Substitutions in a minibinder against Streptomyces Pep a2

Target, Pep a2: MKTAAPCTYHLDVDVSPERAGQVRRILAAHLRHWGLETLVEPVGEGAELLLNAIDRHAVDKRAAIEMWWNGHHLITAVAEHDPDLRPDQDLRACLTRLAATSDGWGCCATAGGAKVIWFSRRARTGRHAVLIPVRPVPGLRTSLDLPRATPA

Starting binder, 64 residues: MKAEDFEGMSEEEGREFAKKLKRLIDKAKSRKEWIELMNQKYLLLRFLFFKFGVVDLLFNISKR

The site lies mostly on the target's strands, where Trp68, Ile75 and Trp118 offer hydrophobic surface and the stretch from Trp105 to Ala111 offers backbone hydrogen bonds. The binder meets it with its second helix and the following loop. Nothing here is measured; all structures and outcomes are computational predictions. Each mutant is made from, and compared with, the best binder so far, called the template.

1. Is binding lost on changing tyrosine 42 to arginine? No, a large gain is predicted. The tyrosine rests against target Trp68, Cys108 and Trp118; arginine keeps Cys108, reaches Thr110 and hydrogen bonds to the Ala109 backbone. Binder Lys41 also gains a bond to the backbone of target Cys107, suggesting that this strand suits long hydrogen bond donors. This mutant becomes the template.

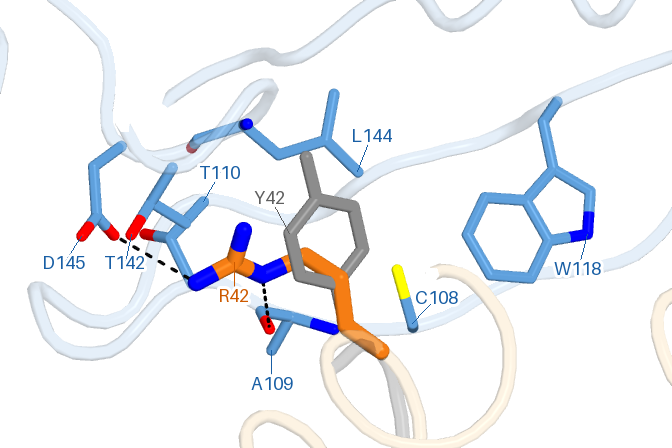
Tyrosine 42 (gray) to arginine (orange), with target residues including Cys108, Ala109, Thr110 and Trp118 in blue. Dashes in these pictures mark polar contacts in a single prediction; a bond that most other predictions lack is treated as absent in the text.

2. Should a mutant combining arginine 31 to glutamine, arginine 42 to leucine, phenylalanine 49 to asparagine and lysine 51 to leucine bind worse? Yes, predicted binding is far worse, and no reliable pose emerges. Leucine cannot make Arg42's side-chain bond to target Ala109, and binder position 49 loses its ring, but this mutant cannot separate the four effects.

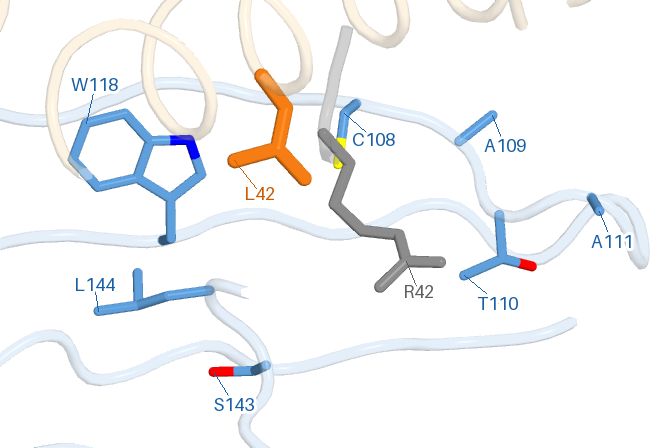
Arginine 42 to leucine, near target Cys108, Ala109 and Thr110.

3. What is the predicted effect of arginine 46 to aspartate on binding? Strongly negative. The arginine lies against target Trp68, whereas the mutant cannot be placed with confidence. Aspartate is probably too short to cover that ring, and its charge may repel target Glu66.

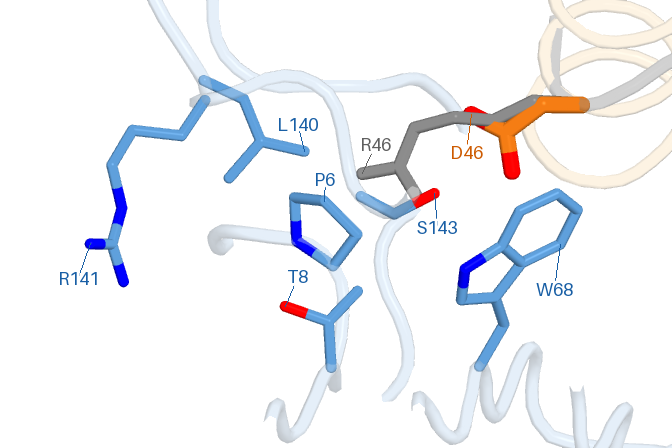
Arginine 46 to aspartate, near target Pro6, Thr8 and Trp68.

4. How would leucine 43 to asparagine change engagement with the target? It is predicted to weaken it. Neither residue makes steady target contact, yet the binder shifts, its Arg42 trading the bond to target Ala109 for a salt bridge with Glu66, and its Ile61 leaving target Trp105. The cause may be indirect, since asparagine supports helices less well than leucine.

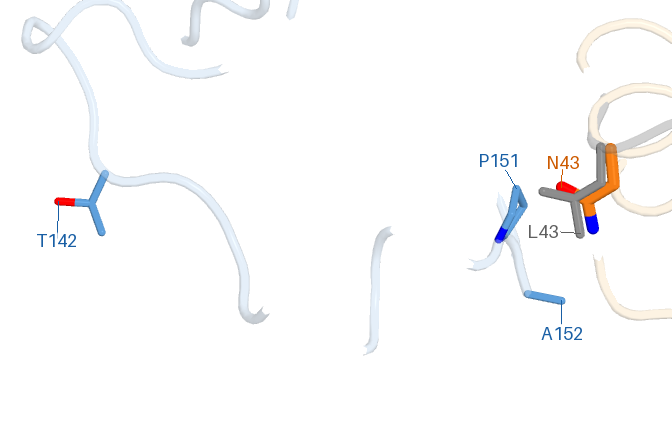
Leucine 43 to asparagine, with target Thr142, Pro151 and Ala152.

5. What does phenylalanine 49 to asparagine do to affinity? It sharply lowers predicted affinity, leaving no dependable pose. The ring sits among target Trp68, Asn70, His73 and Ile75, a space that a small polar amide presumably cannot fill. This substitution alone is enough to produce a loss like that in mutant 2.

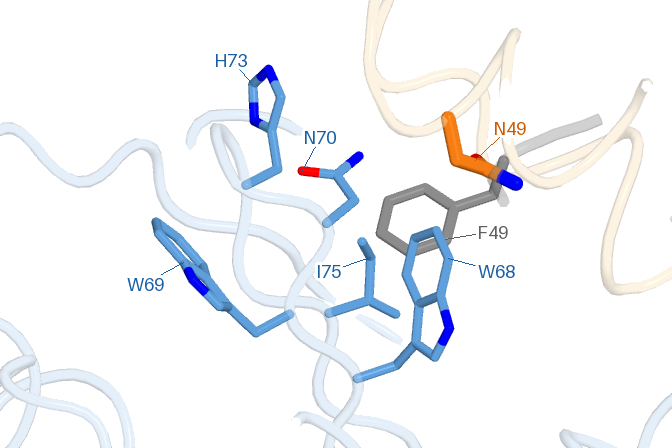
Phenylalanine 49 to asparagine, among target Trp68, Asn70, His73 and Ile75.

6. Is binding lost with leucine 58 to phenylalanine? No, it is predicted to improve. This loop residue keeps its contacts with target Ile75 and Trp118, including a backbone hydrogen bond to the latter, and now reaches Trp68. The larger ring plausibly covers the hydrophobic patch better, although binder Ile61 leaves target Trp105. The substitution joins Arg42 in the template.

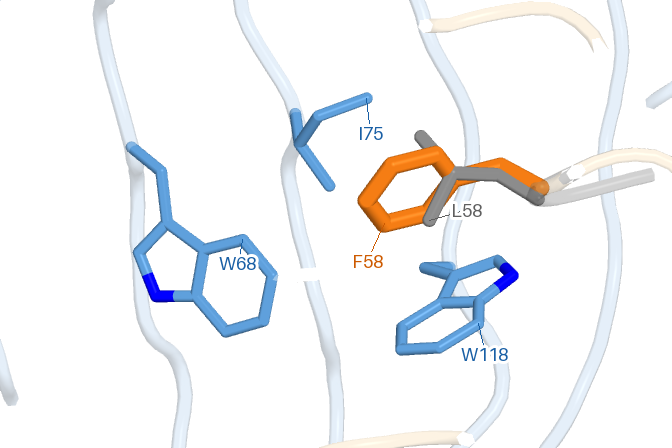
Leucine 58 to phenylalanine, beside target Trp68, Ile75 and Trp118.

7. Should the aspartate 26 to glutamate mutant bind worse than the template? No, it is expected to bind about as well. This first-helix position keeps its charge and has no lasting target contact with either side chain. The template retains aspartate.

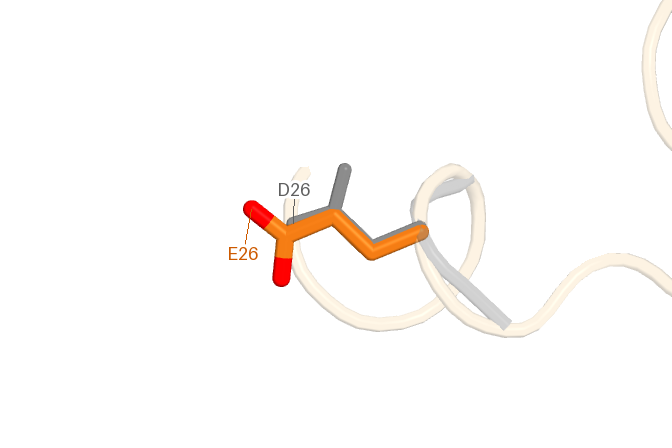
Aspartate 26 to glutamate, with no target residue close enough to draw.

8. What is the effect of arginine 42 to threonine on binding? Predicted to be strongly negative, with no trustworthy pose. In this template, arginine touches target Cys108, Thr110 and Trp118 and bonds to the Ala109 backbone. Threonine can also donate a hydrogen bond, but probably lacks the reach.

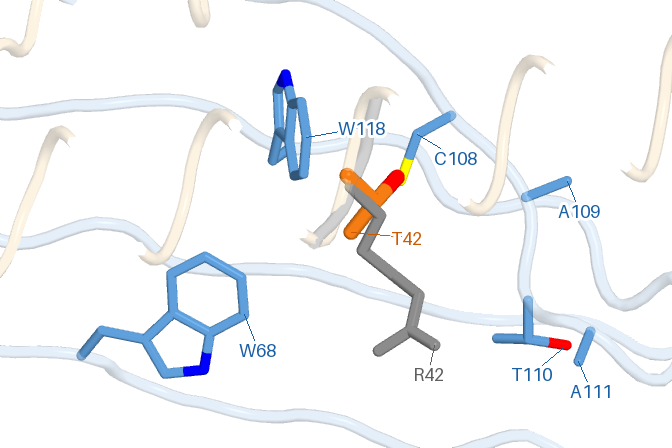
Arginine 42 to threonine, near target Cys108, Ala109, Thr110 and Trp118.

9. How would arginine 46 to aspartate change engagement now that the binder carries Phe58? It again greatly weakens modelled engagement, and no pose is reliable. Here the arginine both lies on target Trp68 and forms a salt bridge with Glu66, supporting the inference that length and positive charge matter.

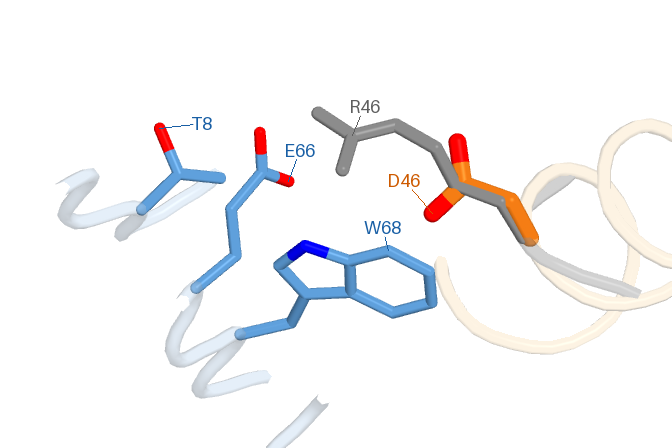
Arginine 46 to aspartate, near target Thr8, Glu66 and Trp68.

10. What does asparagine 39 to leucine do to affinity? It lowers computed affinity. Leucine still touches target Thr110 and Ala111, but the hydrogen bonds to the Ala109 and Ala111 backbones disappear. The binder shifts, and its Phe58 leaves target Trp68 and Ile75. A nonpolar side chain seems poorly matched to this stretch of backbone.

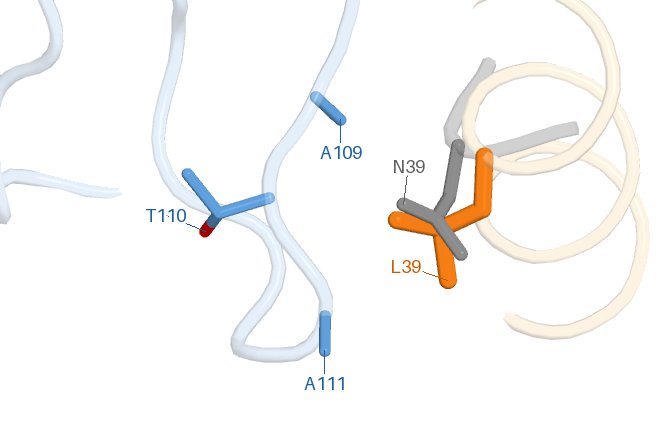
Asparagine 39 to leucine, beside target Ala109, Thr110 and Ala111.

11. Is binding lost with arginine 31 to tyrosine, lysine 41 to phenylalanine, phenylalanine 50 to tryptophan and phenylalanine 58 to tyrosine together? Yes, predicted binding declines steeply. Binder positions 31 and 41 lose their bonds to the backbones of target Pro83 and Cys107, and in the shifted pose position 58 leaves the hydrophobic patch for target Trp105. Binder Trp50 adds contacts with target Asn70, Leu146 and Pro147, so wider contact at one position does not ensure a better design. No single substitution can be blamed.

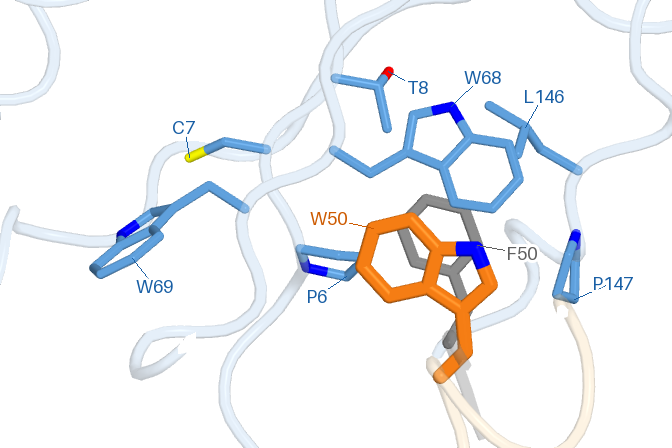
Phenylalanine 50 to tryptophan, near target Pro6, Thr8, Trp68, Leu146 and Pro147.

12. Should the asparagine 39 to glutamine mutant bind worse? Yes, it is predicted to fall below the template. Glutamine preserves the bond to target Ala111, but the backbone pairing with Ala109 goes, and binder Arg42 loses touch with target Thr110. The extra methylene may be what displaces the helix.

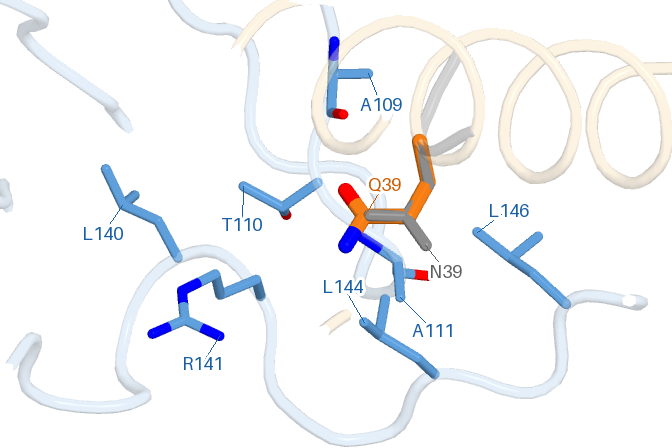
Asparagine 39 to glutamine, beside target Ala109, Thr110 and Ala111.

13. What is the predicted effect of lysine 41 to valine on binding? Neutral. Valine exchanges the bond to target Cys107 for contact with Cys108. As the pose adjusts, binder Met38 takes over from Asn39 in pairing with target Ala109, and binder Leu45 meets target Trp68 as Phe58 withdraws. These changes may offset each other. The template keeps lysine.

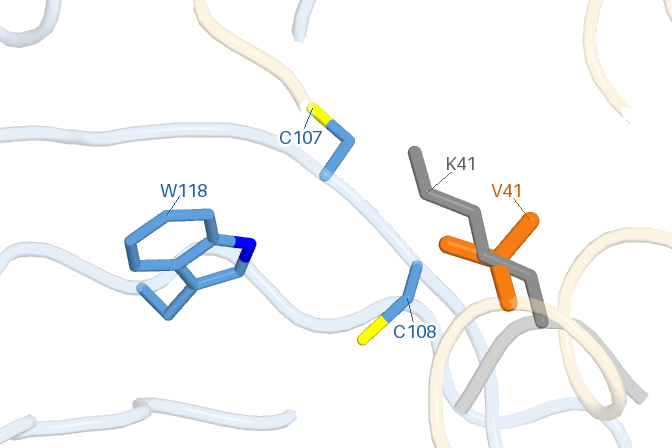
Lysine 41 to valine, near target Cys107, Cys108 and Trp118.

14. How would phenylalanine 49 to leucine change engagement? It is expected to weaken it greatly. Leucine holds on to target Trp68, Asn70 and Ile75 but misses Trp69 and His73, while binder Asn39 and Phe58 also lose contacts. Together with mutant 5, this suggests that the position needs the ring's size and shape as well as its hydrophobicity.

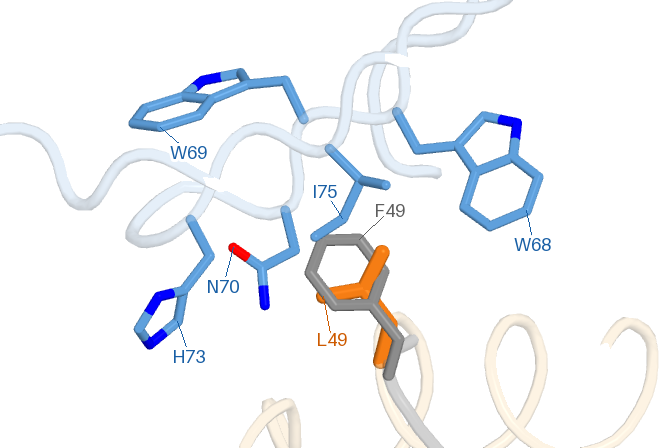
Phenylalanine 49 to leucine, among target Trp68, Trp69, Asn70, His73 and Ile75.

15. What does arginine 31 to valine do to affinity? Nothing meaningful; predicted affinity holds steady. Arginine bonds to the backbone of target Pro83, while valine makes no consistent contact, so that bond appears dispensable. The template is unchanged.

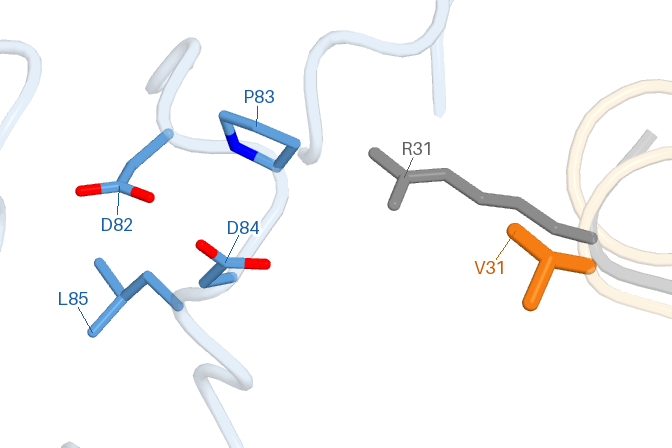
Arginine 31 to valine, near target Asp82, Pro83, Asp84 and Leu85.

16. Is binding lost with leucine 24 to glutamate, asparagine 39 to aspartate, isoleucine 61 to aspartate and lysine 63 to leucine together? No, a gain is predicted. Only position 39 steadily touches the target, where aspartate retains contact with Thr110 and the bond to Ala111. The binder shifts so that its Met38 pairs with target Ala109, and its Leu45 and Val55 replace Phe58 on target Trp68 and Ile75. Mutant 13 rearranges similarly without benefit, so the contacts do not clearly explain the gain, and no one substitution earns the credit. All four enter the template.

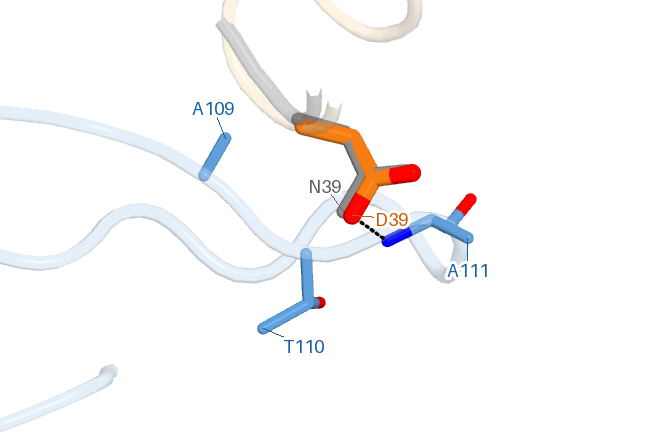
Asparagine 39 to aspartate, beside target Ala109, Thr110 and Ala111.

17. Should the methionine 9 to tryptophan mutant bind worse than the template? No, modelled binding is about the same. Neither side chain at this loop position holds a target contact. Elsewhere, binder Phe58 reclaims target Trp68 and Ile75 from binder Leu45 and Val55, apparently an even exchange. Methionine stays.

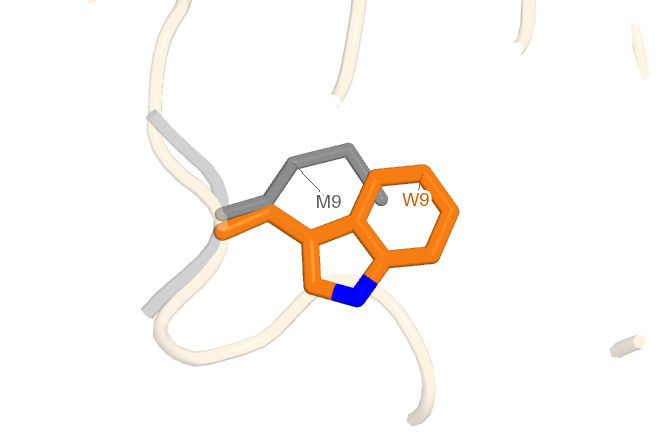
Methionine 9 to tryptophan, with no target residue close enough to draw.

The best design overall is mutant 16, carrying Glu24, Asp39, Arg42, Phe58, Asp61 and Leu63. It is predicted to bind far better than the starting binder, with a confidently modelled interface.

Final binder: MKAEDFEGMSEEEGREFAKKLKREIDKAKSRKEWIELMDQKRLLLRFLFFKFGVVDLFFNDSLR

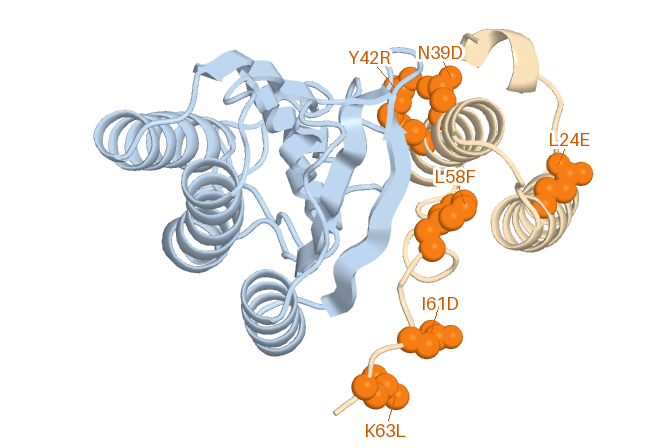
The final complex, with the target pale blue, the binder pale orange and side chains that differ from the start as orange spheres.

The predictions favor a binder whose second helix carries Arg42 to reach the target backbone at Ala109, Arg46 to lie on target Trp68 near Glu66, and Phe49 to fit among target Trp68, His73 and Ile75. In the binder's loop, phenylalanine is preferred to leucine at position 58, against target Trp118. Binder position 39 seems to suit a short polar side chain: asparagine, or aspartate, which is tested only alongside other substitutions.

Binder positions 9, 26, 31 and 41 tolerate the single substitutions tried. The predictions argue against threonine at 42, a short acidic residue at 46, removing the ring at 49, leucine or glutamine at 39, and asparagine at 43, even though that last position makes no steady contact with the target.